Student: The target is a polyhydroxyalkanoic acid system family protein from Oxalobacteraceae: MAEIRIHQPHALTLDRARAAAQAMAERMASEFGASYAWEGDMLRFRQTGAQGTLALLDGEARLELELGGMMSAFASMIEEKLSRKMREIFTA

The starting nanobody, numbered sequentially, is: QVQLQESGGGLVQAGGSLRLSCTTSGLTSSINIMSWFRQAPGEEREFVGAIDWGDGSTDYADSVKGRFTISRDNAKNTFYLQMNSLKTEDTAVYYCAALSFGSRRGGKPRLYWGQGTQVTVSS

The two are predicted to dock like this:
């Protein structure tokens, strides 16, 4: 079991942060079959071998992801890619 | 159907070099990561390194950094592991693996394995 935690500061309004997170979630669902649901200002993801949350806080987005099975062998690459993507989404 | 086949294994002296190939078929554009693992007798399968299909970034286990290099040739549907400065502890069966997150139509994530190729490093 591997765990990824990314804390991404941002200056977006909550509305803009939520729109960005929704667009990312829609892409993940259509391209990778991930399911997602909003729980307030938190986006919950679920996929075979991976699950997690993206919480939209005041001035910060927090991603927590758990990787199971052989997916955990790729945790370093996944974390690096996610950190870059989070920075792109929330500092534009 | 996805198939992976390793080749290029063999016997090599310590300090030598060897290049493994992984020929792929049936892979879709949804393949995200190509990787190498190895397993020595009596040990668990160990991550060696990986390359991201989209942006070409790589990651390697500490034990092989600076000695091993992963590359790909999309025209030949082939994925390589260049092993330099080989040590006796690199002796293992080497497996290529493909991590797919599914098709554009939302298939399930899958990890596909080859059958393995033996690398033996003699002193």
């Amino acid at each position: 079991m591997a765990e990824i935690r990314i804390h991404q500061p941002h200056a977006l309004t909550l509305d803009r942060a939520r729109a960005a997170a929704q667009a990312m979630a829609e892409r993940m669902a259509s391209e990778f079959g991930a399911s997602y649901a909003w729980e307030g200002d938190m986006l919950r993801f679920r996929q075979t071998g991976a699950q997690g949350t993206l919480a939209l806080l005041d001035g910060e987005a927090r991603l927590e992801l758990e990787l199971g099975g052989m997916m955990s062998a790729f945790a370093s690459m996944i974390e690096e890619k996610l950190s870059r993507k989070m920075r792109e989404i929330f500092t534009a | 159907q996805v198939q992976l086949q390793e080749s290029g294994g063999g016997l090599v002296q310590a300090g030598g070099s060897l290049r493994l190939s992984c020929t792929t078929s049936g892979l879709t554009s949804s393949i995200n990561i190509m990787s190498w693992f190895r397993q020595a007798p009596g040990e668990e399968r160990e991550f060696v390194g990986a390359i991201d299909w989209g942006d070409g970034s790589t990651d390697y286990a500490d034990s092989v950094k600076g000695r091993f290099t992963i590359s790909r040739d999309n025209a030949k549907n082939t994925f390589y592991l260049q092993m330099n400065s080989l040590k006796t502890e690199d002796t293992a069966v080497y497996y290529c693996a493909a991590l797919s997150f599914g098709s554009r139509r939302g298939g399930k994530p899958r990890l596909y394995w080859g059958q393995g190729t033996q690398v033996t490093v003699s002193s």

Tutor: Every structure and outcome here is a computed prediction, not a laboratory measurement.

Student: If Asp52Asn goes into the binder, is the predicted complex more or less stable?

Tutor: Less stable. Asp52, in CDR2, forms a salt bridge with the target's Lys81, and with asparagine there is no reliable pose. Losing the negative charge is the likely cause.

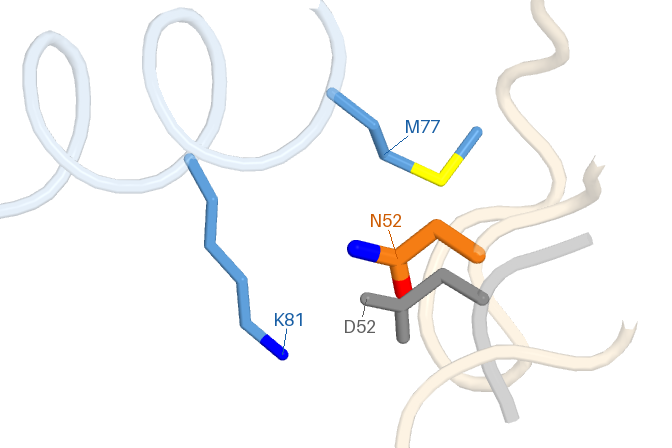
Asp52Asn near Met77 and Lys81, with the old side chain gray, the new one orange and target residues blue. These views use one predicted model apiece and draw its polar contacts as dashes; the text follows the consensus of the predictions, so the two can differ.

Student: Is the Asn32Ile variant predicted to bind more strongly?

Tutor: No, it appears comparable. Neither residue at this CDR1 position holds a steady contact, though the binder's Phe101 leaves the target's Met71. The starting sequence remains the working design.

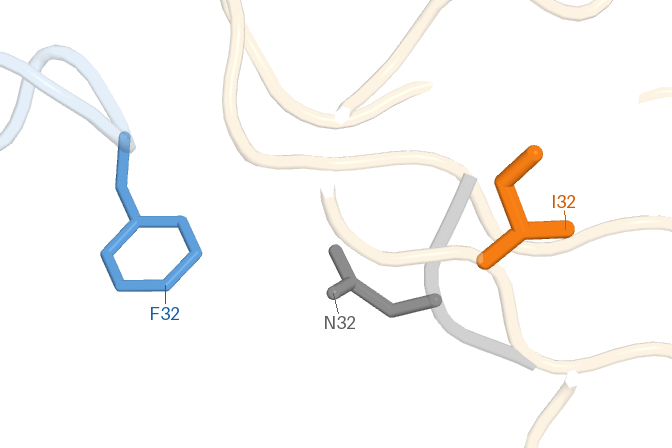
Asn32Ile with the target's Phe32.

Student: Do you expect the target to be bound less tightly after Gly107Ile/Lys108Leu?

Tutor: No, far more tightly. In CDR3, Gly107 only grazes the target's Phe32, and Lys108 has no steady partner. Now the pose shifts: Ile107 meets the target's Met24, Met28, Phe45, Leu63 and Leu82, while Leu108 meets Met28, Phe45, Gln47 and Ala50. Burying this largely hydrophobic patch probably explains the gain, though neither mutation can be credited alone. This becomes the working design.

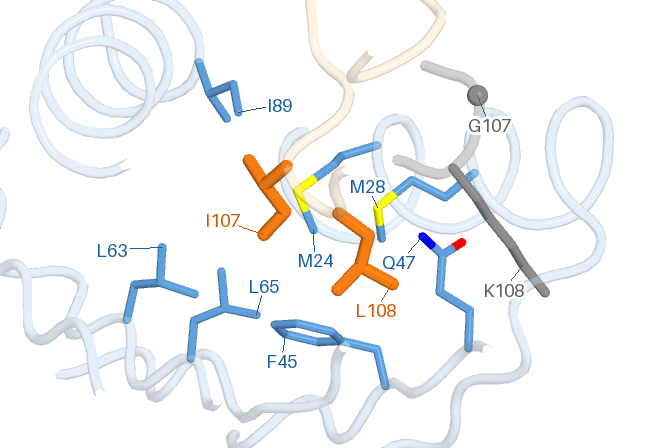
Gly107Ile/Lys108Leu near the target's Met24, Met28, Phe45 and Gln47, with the old binder laid onto the new pose.

Student: What does Asp52Ser/Phe101Ile do to predicted stability?

Tutor: It lowers it sharply, leaving no convincing pose. Serine cannot keep the salt bridge to the target's Lys81, and isoleucine replaces a CDR3 ring lying against Ile78, Lys81, Leu82 and Lys85. Either loss could be responsible.

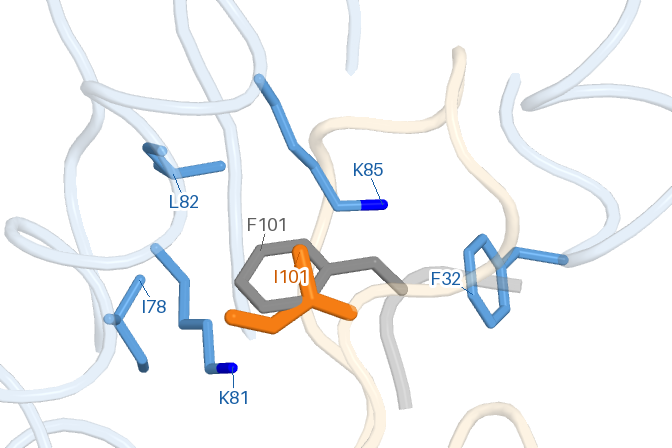
Phe101Ile near the target's Ile78, Lys81, Leu82 and Lys85.

Student: Is Arg110Lys predicted to strengthen binding?

Tutor: No, it looks about the same. Both CDR3 side chains rest on the target's Phe32. Lysine loses arginine's hydrogen bond to that residue's backbone, which seems dispensable. The working design keeps arginine.

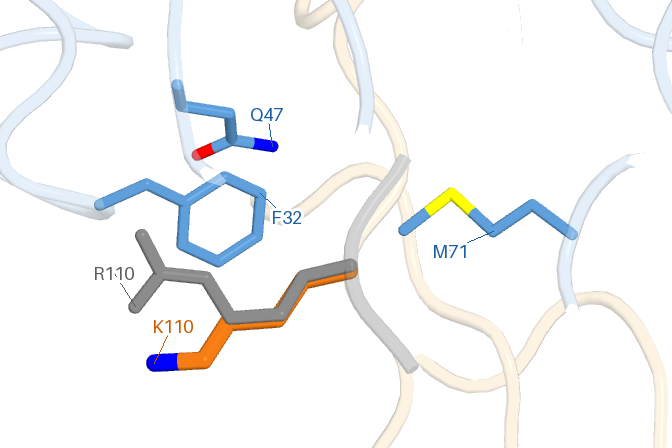
Arg110Lys with the target's Phe32, Gln47 and Met71.

Student: Does Gly54Ser/Phe101Tyr/Gly102Lys loosen the modelled grip?

Tutor: No, it tightens it. In CDR2, Ser54 brushes the target's Lys81, where glycine had no steady contact. Tyr101 keeps only Lys81 among the old ring's partners. Lys102 lies against the target's Glu31 and Phe32, which glycine hardly reached, and its positive charge may suit the glutamate. The contributions cannot be separated, and all three enter the working design.

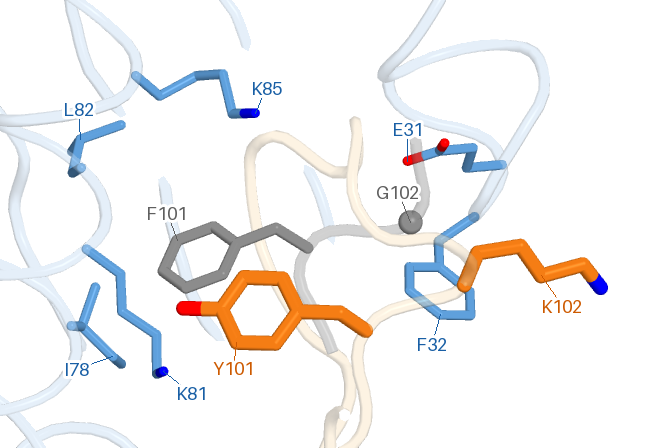
Phe101Tyr/Gly102Lys near the target's Glu31, Phe32, Lys81 and Lys85.

Student: With Pro109Lys, is the predicted complex more or less stable?

Tutor: Much less stable, with no dependable pose. Pro109 sits against the target's Met71 and Ile78, and its backbone hydrogen-bonds to Gln47. Lysine brings charge to a greasy spot and removes a ring that may hold CDR3 in shape.

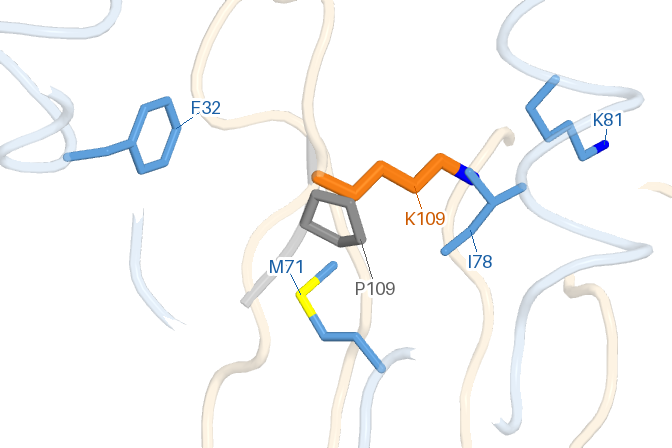
Pro109Lys near the target's Phe32, Met71 and Ile78.

Student: Is the Lys102Phe variant expected to bind more strongly?

Tutor: No, far more weakly. Phenylalanine keeps the contact with the target's Phe32 but loses Glu31. That suggests a long, positive side chain suits this acidic spot better than a ring does.

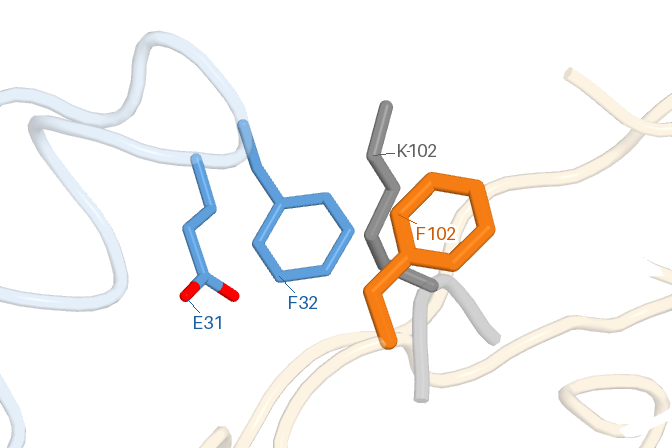
Lys102Phe with the target's Glu31 and Phe32.

Student: Is the target held less tightly in the prediction after Ile107Leu?

Tutor: Yes, less tightly. Both isomers touch the target's Met24 and Met28, and leucine trades Arg27 for Leu82. The contacts don't explain the drop, though isoleucine's branching near the backbone may fit better.

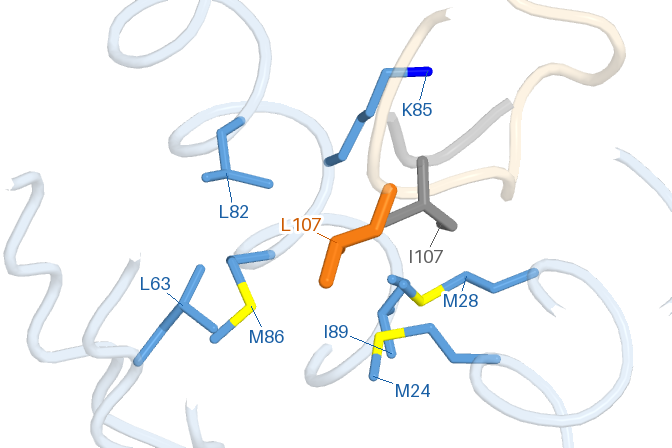
Ile107Leu near the target's Met24, Met28 and Leu82.

Student: How does Ile33Leu/Arg104Ser affect computed stability?

Tutor: It reduces it. Ile33, in CDR1, spans the target's Phe74, Met77 and Lys81, whereas leucine keeps only Met77. In CDR3, Arg104 makes a backbone hydrogen bond to the target's Lys85, which serine merely skims. Either loss, or both, may matter.

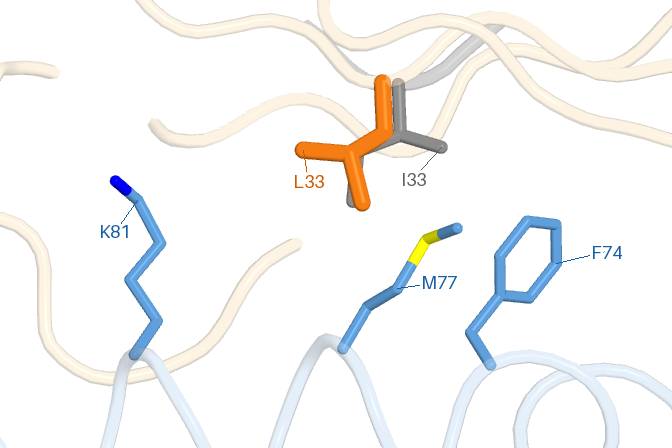
Ile33Leu near the target's Phe74, Met77 and Lys81.

Student: Is Ser100Tyr predicted to bind more strongly?

Tutor: Yes, it appears to. Serine at this CDR3 position scarcely reaches the target's Phe32, while tyrosine settles against it, plausibly adding aromatic packing. The binder also gains hydrogen bonds to the target's Lys81, from Ser54 and the backbone of Ile31. Tyr100 joins the working design.

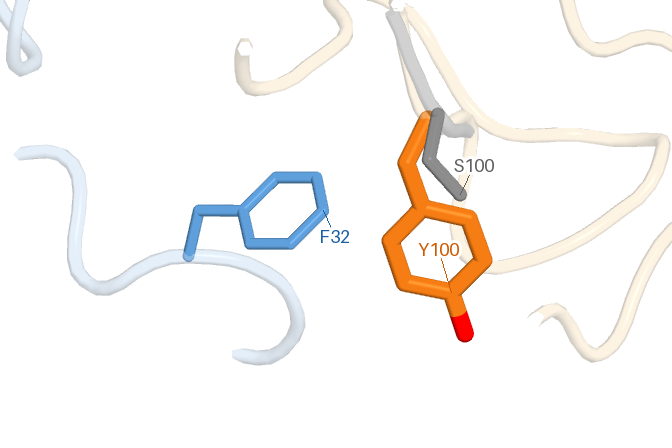
Ser100Tyr with the target's Phe32.

Student: Should we expect looser binding after Ser35Ala?

Tutor: No, about equally tight. Both small CDR1 residues touch the target's Phe74, so the hydroxyl seems unnecessary. The working design retains serine.

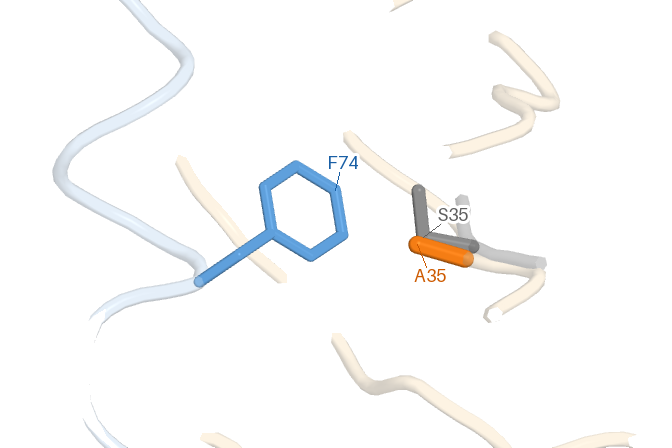
Ser35Ala with the target's Phe74.

Student: Does Tyr101Phe/Ile107Leu/Pro109Gly make the modelled complex more or less stable?

Tutor: Far less stable. Phe101 keeps tyrosine's contacts with the target's Lys81 and Lys85. Leu107 touches more of the hydrophobic patch, and the binder's Arg104 gains a salt bridge to the target's Glu88. Gly109 keeps the backbone bond to Gln47 but loses Met71. The added contacts evidently don't compensate. A floppier loop may contribute, and Ile107Leu is already unfavorable alone.

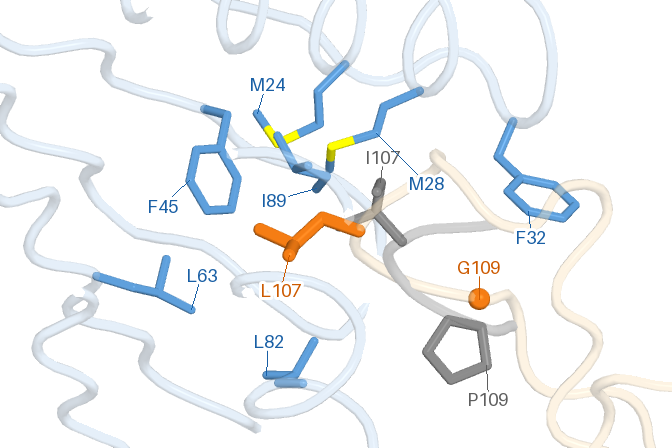
Ile107Leu/Pro109Gly near the target's Met24, Met28, Phe45 and Leu82.

Student: Is the Ile31Leu/Tyr100Phe/Pro109Thr variant predicted to bind more strongly?

Tutor: No, far more weakly, and its placement is uncertain. The original residues supply a CDR1 backbone bond to the target's Lys81, packing on Phe32, and contacts with Gln47 and Met71, respectively. I suspect the proline, since every design replacing it fares badly, but this one doesn't isolate it.

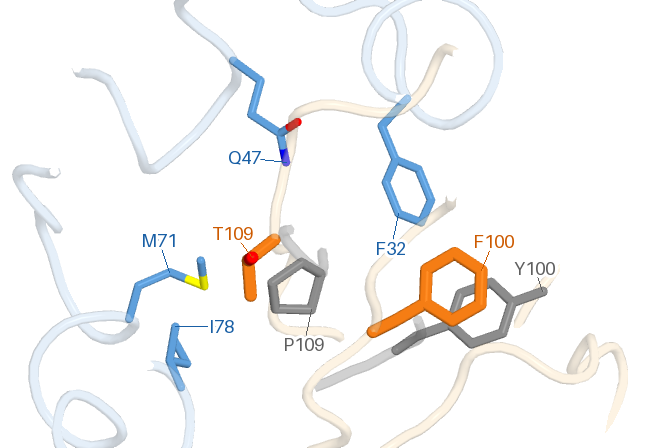
Tyr100Phe/Pro109Thr near the target's Phe32, Gln47 and Met71, with the variant laid onto the earlier design's pose.

Student: Does Leu108Ile loosen predicted binding?

Tutor: No, it is about as tight. Isoleucine keeps the target's Met28, Gln47 and Leu65, exchanges Phe45 for Leu82, and adds a backbone hydrogen bond to Gln47. Either hydrophobic shape seems to fit, and Leu108 stays in the working design.

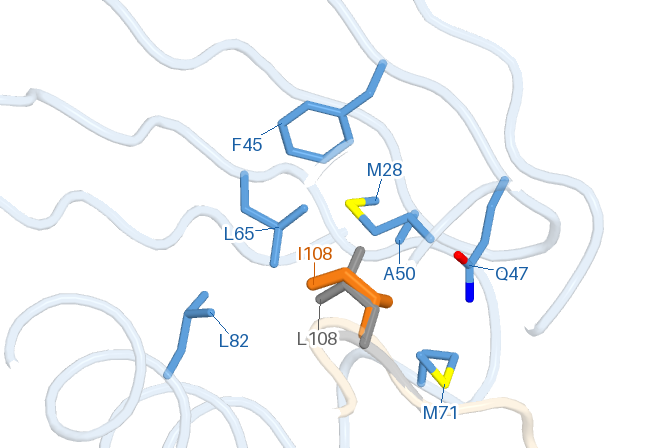
Leu108Ile near the target's Met28, Phe45, Gln47 and Leu65.

Student: With Tyr112Glu, is the computed complex more or less stable?

Tutor: Much less stable. Tyr112, in CDR3, only grazes the target's Phe32, and glutamate has no steady contact. That alone hardly explains the drop. However, the binder's Ile31 and Ser54 also lose their hydrogen bonds to the target's Lys81, so the tyrosine may support the loops' arrangement.

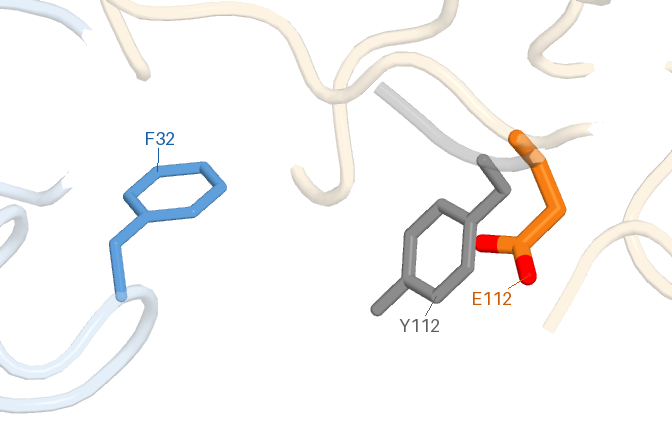
Tyr112Glu with the target's Phe32.

Student: Which design is best overall?

Tutor: The one carrying Gly54Ser/Ser100Tyr/Phe101Tyr/Gly102Lys/Gly107Ile/Lys108Leu. It is predicted to bind far better than the start, with a confidently modelled interface: QVQLQESGGGLVQAGGSLRLSCTTSGLTSSINIMSWFRQAPGEEREFVGAIDWSDGSTDYADSVKGRFTISRDNAKNTFYLQMNSLKTEDTAVYYCAALYYKSRRGILPRLYWGQGTQVTVSS

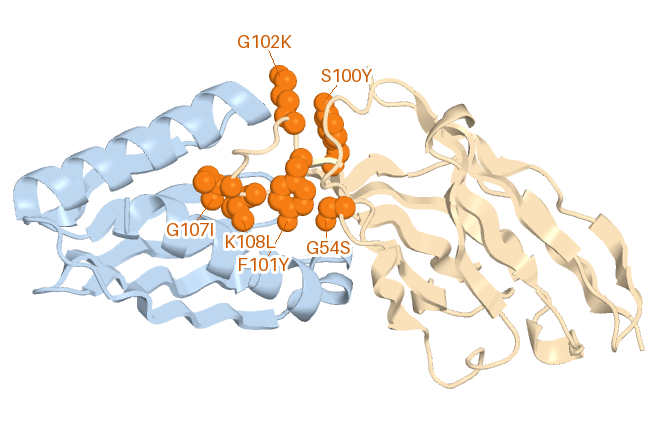
The whole final complex, with the target pale blue, the binder pale orange and side chains that differ from the start as orange spheres.

Student: So what does this target want from a binder?

Tutor: The predictions favor hydrophobic side chains at binder positions 107 and 108, against the target's patch around Met24, Met28 and Phe45. Isoleucine is preferred at 107, while leucine or isoleucine serves at 108. They also favor Tyr100 against the target's Phe32, Lys102 beside Glu31, and Asp52 paired with Lys81, with an aromatic residue at 101 nearby. The binder's Ile33, Phe37, Leu99, Leu111 and Trp113 cover the target's surface around Met70 and Phe74, though none is varied alone.

Conservative swaps look tolerated at binder positions 35 and 110. The predictions argue against neutralizing Asp52, replacing Pro109, putting phenylalanine at 102 or glutamate at 112, and assuming that more contacts mean a better design.